Substitutions in a minibinder against a Pseudomonas DUF1795 protein

The target was a DUF1795 domain-containing protein from Pseudomonas.

Target sequence: MSEMKMTDDSTSYKIWPFQSAEVSINGDRNNGGINLVGSPELIELIHEATEENGLRQLLLSMNAPDRAFMTLGCLTGDTDAAYYSYVEFTPRNQALARREDLITGLHQLWLNWSTTNCAAYPGLADALHQNVKWEYRKFSFRGSEPQYLITIYPRARSAQDHASLLSWVHNFLCSVDPNNLQRTL

Starting binder: MDMTLEEILEKYKDKKIIVTPAESSRKATVVLVIDEENGIHKILFLKKGGDGKLYLARKESFPLDN

Predicted structure:
């Protein structure tokens, strides 16, 4: 798969929940270990997730019942020059999450989906592909056998454009039918 | 050990660096490293650890002209 790289360089993010040894001043104990599946009220602990930036809707939708994925962590930030974020997720079905071909195939599905769904807007698919990077890596879900997670990295020059990138990825990821994912790939 | 903010600033001291001001205790600090020599910028996401120091959580690179 061109464009999607496997990484293995995190020392603190190998076992989910990804937690510091100590709870932060604000009661936040993790760098991405809040489980929203079945517990949507815990979204209030994820202060990065706002309605304005679109991350709140993405996290609630991806972790809703009968979805293909769960989120594992996120962060947002901005500089004077740009807006940046990352979102980590994995298939809820651990057998599927261990299949590297499924993980890399999902990225290819995103490229094809965005090309098709953005066809009415000249240049938009290329902008999505250039401004939303995908990486994947191995991790352990609660100490189990290794599986894969995907990290997406949207970047944009404005808050509005960054929220738009998140919205497109949100629509794609929530369009994935968990029952068809294995058969499509 | 993941790099601290101080170690990041020392590592990239010869590059142009932009650091976000922290507006809340939960908003991430982002360090943008502009590497004109290689035509890229690096985005370093930092998160506050239990000891109150900022540690590198994730990083990614983008072309400058994209």
């Amino acid at each position: 798969m061109s464009e999607m790289k496997m990484t293995d360089d995190s020392t603190s993010y190998k076992i989910w929940p990804f937690q510091s040894a100590e709870v932060s001043i604000n009661g936040d104990r993790n760098n991405g270990g809040i489980n929203l599946v079945g517990s949507p009220e815990l979204i209030e602990l994820i202060h990065e997730a706002t309605e304005e930036n679109g991350l709140r809707q993405l996290l609630l939708s991806m972790n809703a019942p009968d979805r293909a994925f769960m989120t594992l962590g996120c962060l947002t930030g901005d500089t004077d020059a740009a807006y940046y974020s990352y979102v980590e997720f994995t298939p809820r079905n651990q057998a599927l999450a261990r299949r590297e071909d499924l993980i890399t195939g999902l990225h290819q599905l995103w490229l094809n989906w965005s090309t098709t769904n953005c066809a009415a807007y000249p240049g938009l698919a290329d902008a999505l592909h250039q401004n939303v990077k995908w990486e994947y890596r191995k991790f352990s879900f609660r100490g189990s056998e290794p599986q894969y997670l995907i990290t997406i990295y949207p970047r944009a020059r404005s808050a509005q454009d960054h929220a738009s990138l998140l919205s497109w990825v949100h629509n794609f990821l929530c369009s994935v039918d968990p029952n068809n994912l294995q058969r499509t790939l | 050990m993941d790099m601290t903010l101080e170690e990041i600033l020392e590592k990239y001291k010869d590059k142009k660096i932009i650091v976000t001001p922290a507006e809340s205790s939960r908003k991430a600090t982002v360090v943008l490293v502009i590497d004109e020599e290689n035509g890229i910028h690096k985005i370093l996401f930092l998160k506050k650890g239990g000891d109150g120091k900022l540690y590198l959580a994730r990083k990614e690179s983008f072309p400058l002209d994209n």

All structures and binding outcomes here were predicted by computation, and none was measured.

The first step changed binder Glu60 to Met, and the variant far outperformed the starting design in predicted binding. On the binder's fourth strand, glutamate had rested against target Lys133 and Tyr153, close to the like charge of Glu135. Methionine packed against all three, probably relieving repulsion while adding nonpolar contact. This variant became the reference, the design on which further substitutions were built and judged.

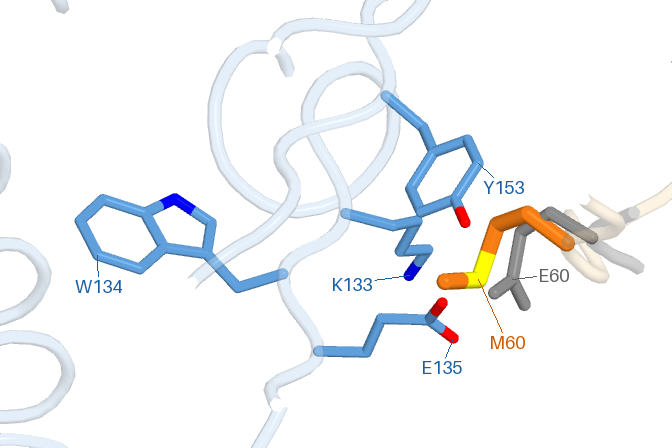
Glu60 to Met, with the old side chain gray, the new one orange, and target Lys133, Glu135 and Tyr153 blue. Dashes in these pictures mark polar contacts in a single prediction; a bond that most other predictions lack is treated as absent in the text.

The sequence containing Phe45 to Leu was predicted to bind more loosely than the reference. The third-strand ring had spanned target Leu75, Tyr84, Ser85, Tyr86 and Tyr153, whereas leucine reached only Ser85. The lost aromatic coverage apparently mattered in this background, and Phe45 stayed.

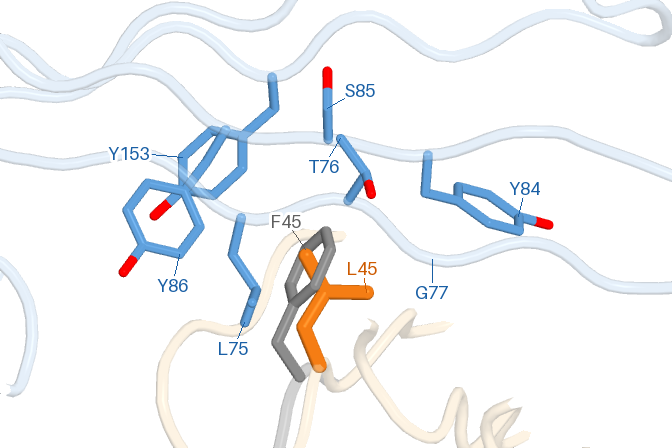
Phe45 to Leu, beside target Leu75, Tyr84, Ser85, Tyr86 and Tyr153.

Together, His41 to Gln and Ile43 to Val pushed predicted binding upward. On the third strand, glutamine kept histidine's hydrogen bond to target Tyr84 and added one to Arg155, while valine preserved the packing on Tyr84. An amide can both donate and accept hydrogen bonds, which may suit this site, but neither substitution was tested alone. Both entered the reference.

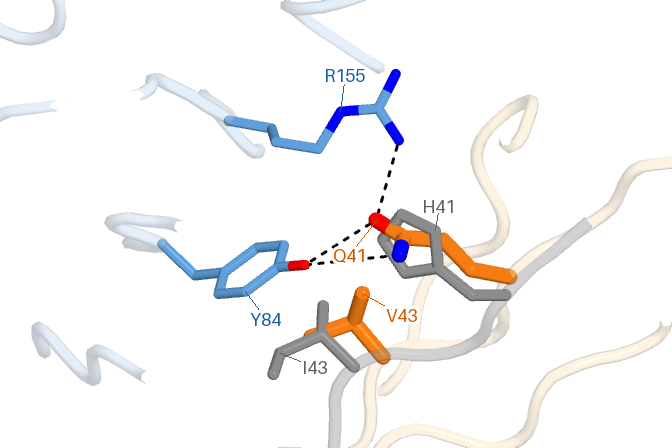
His41 to Gln and Ile43 to Val, beside target Tyr84 and Arg155.

The Leu32 to Glu variant underperformed the reference in predicted binding and was set aside. Like leucine, this second-strand glutamate lay against target Thr79 and Tyr84, and it also hydrogen-bonded to them. However, binder Gln41 lost its bonds to target Tyr84 and Arg155, so the new contacts may have come at the cost of more useful ones.

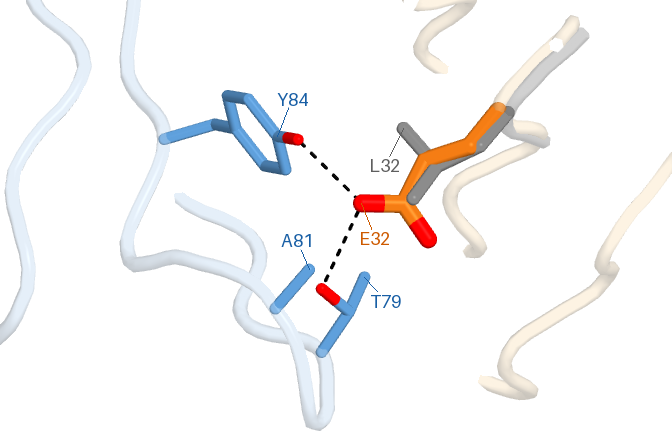
Leu32 to Glu, near target Thr79, Ala81 and Tyr84.

With Ala28 to Gly, the sequence was predicted to bind more loosely. The loop alanine had touched target Leu75 and shared a backbone hydrogen bond with Thr76, while glycine only grazed them. Removing the methyl group probably cost packing and made the loop more flexible, and Ala28 was retained.

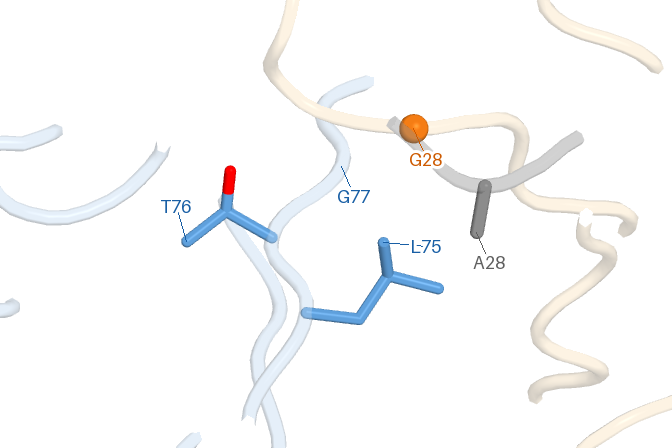
Ala28 to Gly, near target Leu75, Thr76 and Gly77.

Combining Arg58 to Tyr with Phe62 to Met drove predicted binding sharply downward, and neither was kept. On the fourth strand, arginine had formed a salt bridge with target Glu88 and lain against Tyr13, Tyr86 and Tyr153. Phenylalanine had contacted target Asn131, Lys133, Tyr153 and Arg155. The variant could not be placed reliably on the target, leaving its contacts unknown.

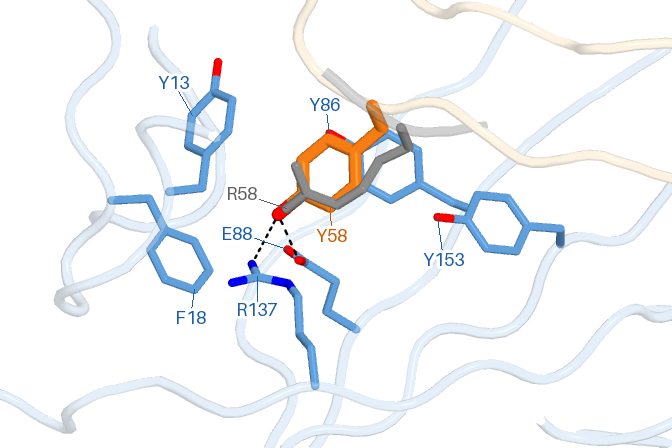
Arg58 to Tyr, with target Tyr13, Tyr86, Glu88, Arg137 and Tyr153.

The variant with Leu32 to Trp and Gly50 to Asn fell far short of the reference in predicted binding and was dropped. Tryptophan kept contact with target Thr79 but traded Tyr84 for Ala81, and binder Gln41 again lost its hydrogen bonds. Binder loop position 50 hardly met the target in either form. The bulky ring may have disturbed its neighbors, though this step did not isolate it.

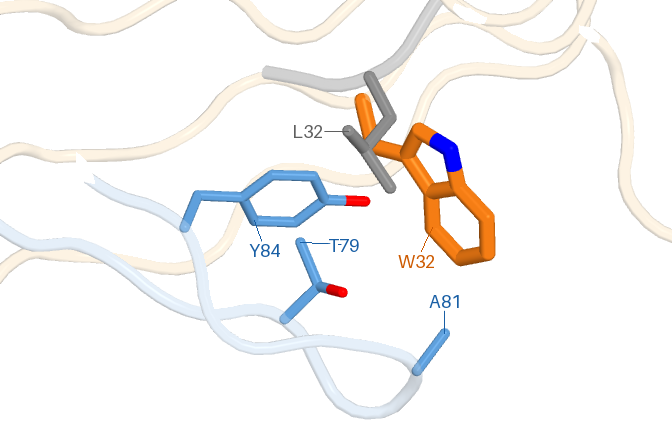
Leu32 to Trp, near target Thr79, Ala81 and Tyr84.

The sequence containing Met1 to Thr and Phe62 to Gln was predicted to bind much more loosely and was discarded. The binder's first residue only brushed target Thr11, before and after. Glutamine retained just target Arg155 among the ring's partners, and binder Arg58 lost its packing on target Tyr13 and Tyr153. Removal of the ring seemed the likelier cause.

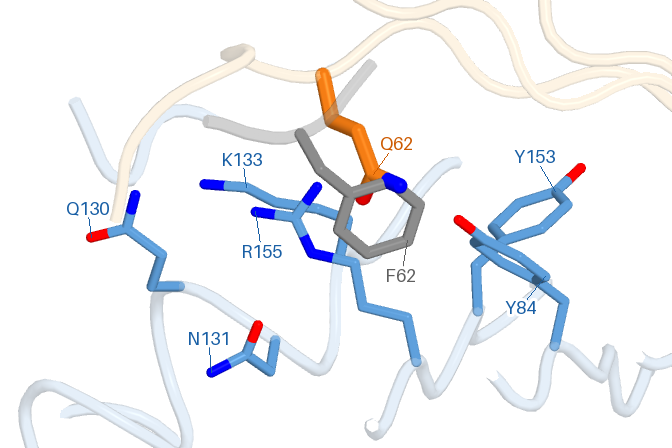
Phe62 to Gln, among target Asn131, Lys133, Tyr153 and Arg155.

Pairing Arg26 to Asn with Leu32 to Glu moved predicted binding upward, and both joined the reference. The loop asparagine rested on target His47, as arginine had. Glutamate again hydrogen-bonded to target Thr79 and Tyr84, but this time binder Gln41 kept its own bonds. Since Glu32 alone had been unfavorable, Asn26 made the difference in that background, although its own contacts did not show why.

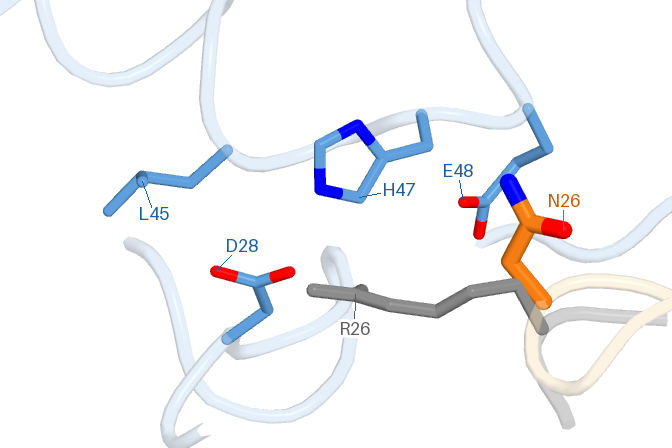
Arg26 to Asn, near target His47 and Glu48.

The Asp65 to Glu variant roughly matched the reference in predicted binding and was not adopted. Aspartate, in the binder's tail, had scarcely reached target Arg155, while the longer glutamate formed a salt bridge with it. Such a bridge on a mobile end may only just repay the cost of shedding water and losing motion.

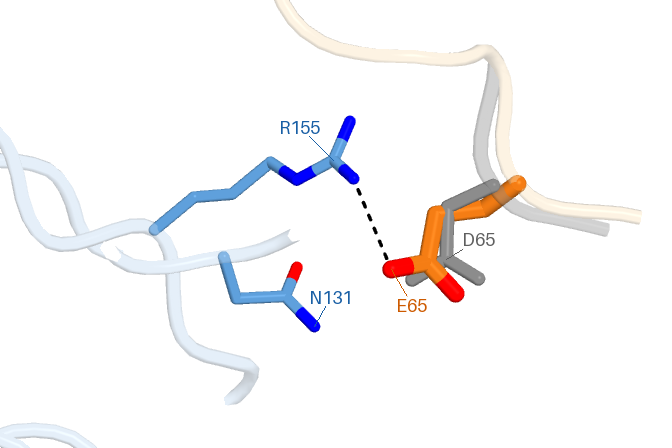
Asp65 to Glu, near target Asn131 and Arg155.

With Pro63 to Asp, the sequence was predicted to bind about as tightly as before, so proline stayed. This fourth-strand position lost its packing on target Gln130 but kept its backbone hydrogen bond to Arg155, suggesting that the side chain contributed little.

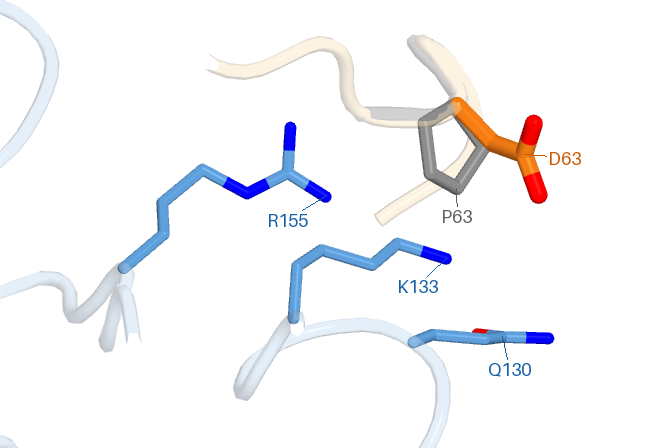
Pro63 to Asp, beside target Gln130, Lys133 and Arg155.

Asp2 to Leu with Asn26 to Tyr sent predicted binding steeply downward, and both were dropped. Near the binder's amino terminus, leucine replaced hydrogen bonds to target Ser12 and the Thr11 backbone with simple packing on Ser12. Tyrosine still lay on target His47, while binder Gln41 lost its hydrogen bonds. The missing polar contacts could explain the decline, but the two substitutions were not separated.

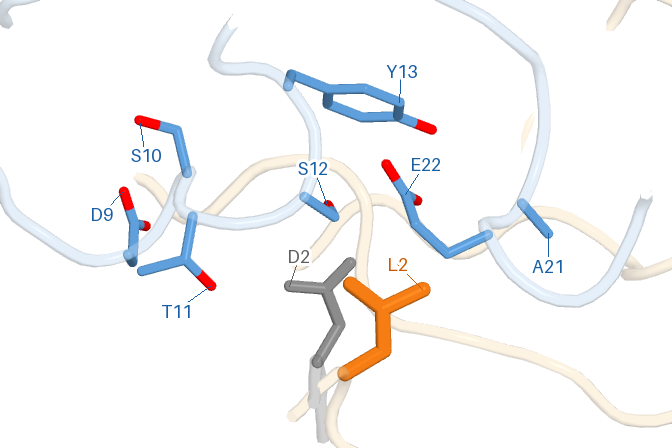
Asp2 to Leu, near target Thr11, Ser12 and Tyr13.

The variant carrying Arg58 to Phe and Met60 to Phe greatly underperformed the reference in modelled binding and was not kept. Binder Phe58 still touched target Tyr86 and Tyr153 but lost Tyr13 and the Glu88 salt bridge. Binder Phe60 gained target Tyr84 while leaving Lys133 and Glu135. Rigid rings may fit this mix of tyrosines and charges less well than long, flexible side chains.

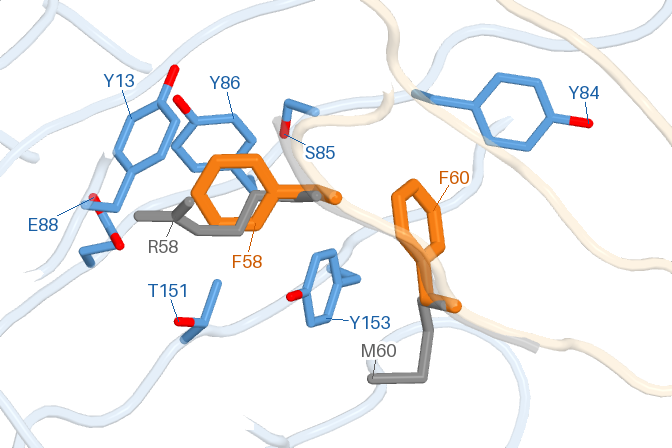
Arg58 to Phe and Met60 to Phe, among target Tyr13, Tyr84, Tyr86, Glu88 and Tyr153.

The sequence containing Val30 to Tyr was predicted to bind more loosely, so valine remained. On the second strand, tyrosine kept valine's contacts with target Gly77, Thr79 and Tyr84 and added hydrogen bonds to the backbone of Thr76 and Gly77. Nearby binder Glu32 lost its hold on target Thr79, however, perhaps crowded out by the ring.

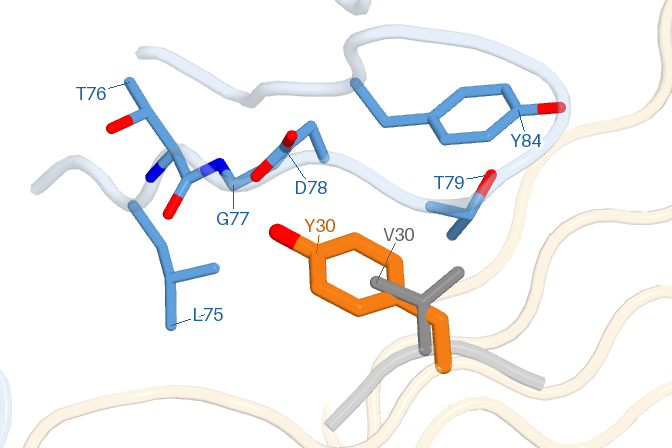
Val30 to Tyr, beside target Thr76, Gly77, Thr79 and Tyr84.

Ala57 to Tyr with Phe62 to Glu pushed predicted binding far downward, and neither was retained. The fourth-strand tyrosine kept alanine's contact with target Tyr13 and added a hydrogen bond to Asn31. Glutamate left the phenylalanine's site for target Lys5, the whole binder shifted, and its Gln41 lost its hydrogen bonds. A carboxylate probably could not replace the ring's packing, though the larger tyrosine may also have contributed.

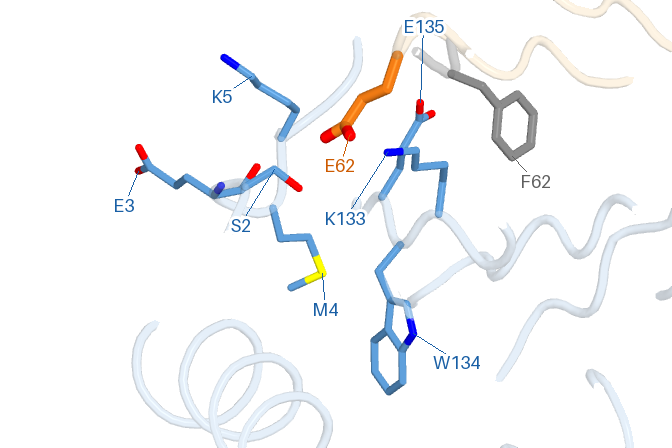
Phe62 to Glu, with the old binder laid onto the new pose, near target Lys5, Lys133 and Glu135.

The variant with Phe45 to Leu and Arg58 to Lys paralleled the reference in predicted binding and was not adopted. Leucine again reached only target Ser85. Lysine lost target Tyr13 but preserved the Glu88 salt bridge and the packing on Tyr86 and Tyr153, consistent with positive charge being what mattered there. The contacts did not explain why Leu45 was tolerated this time.

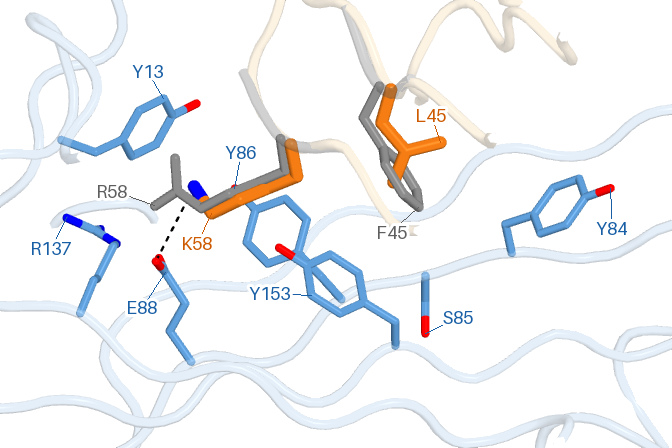
Phe45 to Leu and Arg58 to Lys, among target Tyr13, Ser85, Tyr86, Glu88 and Tyr153.

The best design combined Arg26 to Asn, Leu32 to Glu, His41 to Gln, Ile43 to Val and Glu60 to Met. It had a confidently modelled interface and was predicted to bind far better than the start.

Final binder: MDMTLEEILEKYKDKKIIVTPAESSNKATVVEVIDEENGIQKVLFLKKGGDGKLYLARKMSFPLDN

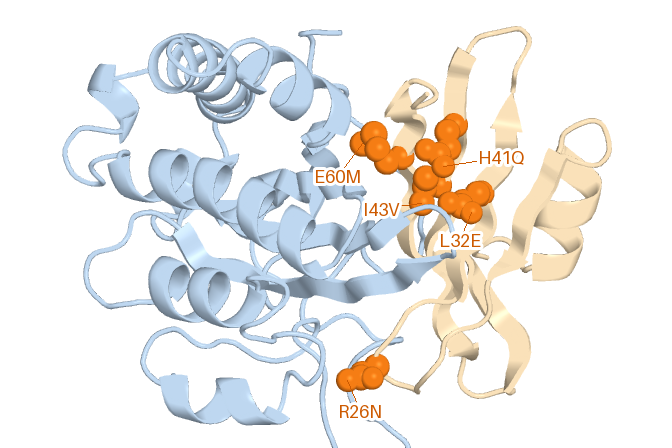
The final complex, with the target pale blue, the binder pale orange, and side chains that differ from the start as orange spheres.

Overall, the predictions favored a binder whose strands covered target Tyr84, Tyr86 and Tyr153 while respecting the surrounding charges. The clearest gain came from neutral, flexible methionine in place of an acid at binder position 60, next to target Glu135. Paired substitutions pointed to phenylalanine at binder position 62 and a positive residue at 58, facing target Glu88. Phenylalanine was the safer choice at binder position 45, although leucine was tolerated in one background.

Elsewhere on the binder, the predictions favored alanine over glycine at 28, compact valine at 30, Gln41 with Val43, and Glu32 when accompanied by Asn26. They disfavored variants with new rings at 30, 32, 58 or 60, and every variant in which Gln41 lost its hydrogen bonds to target Tyr84 and Arg155, even when fresh contacts formed elsewhere.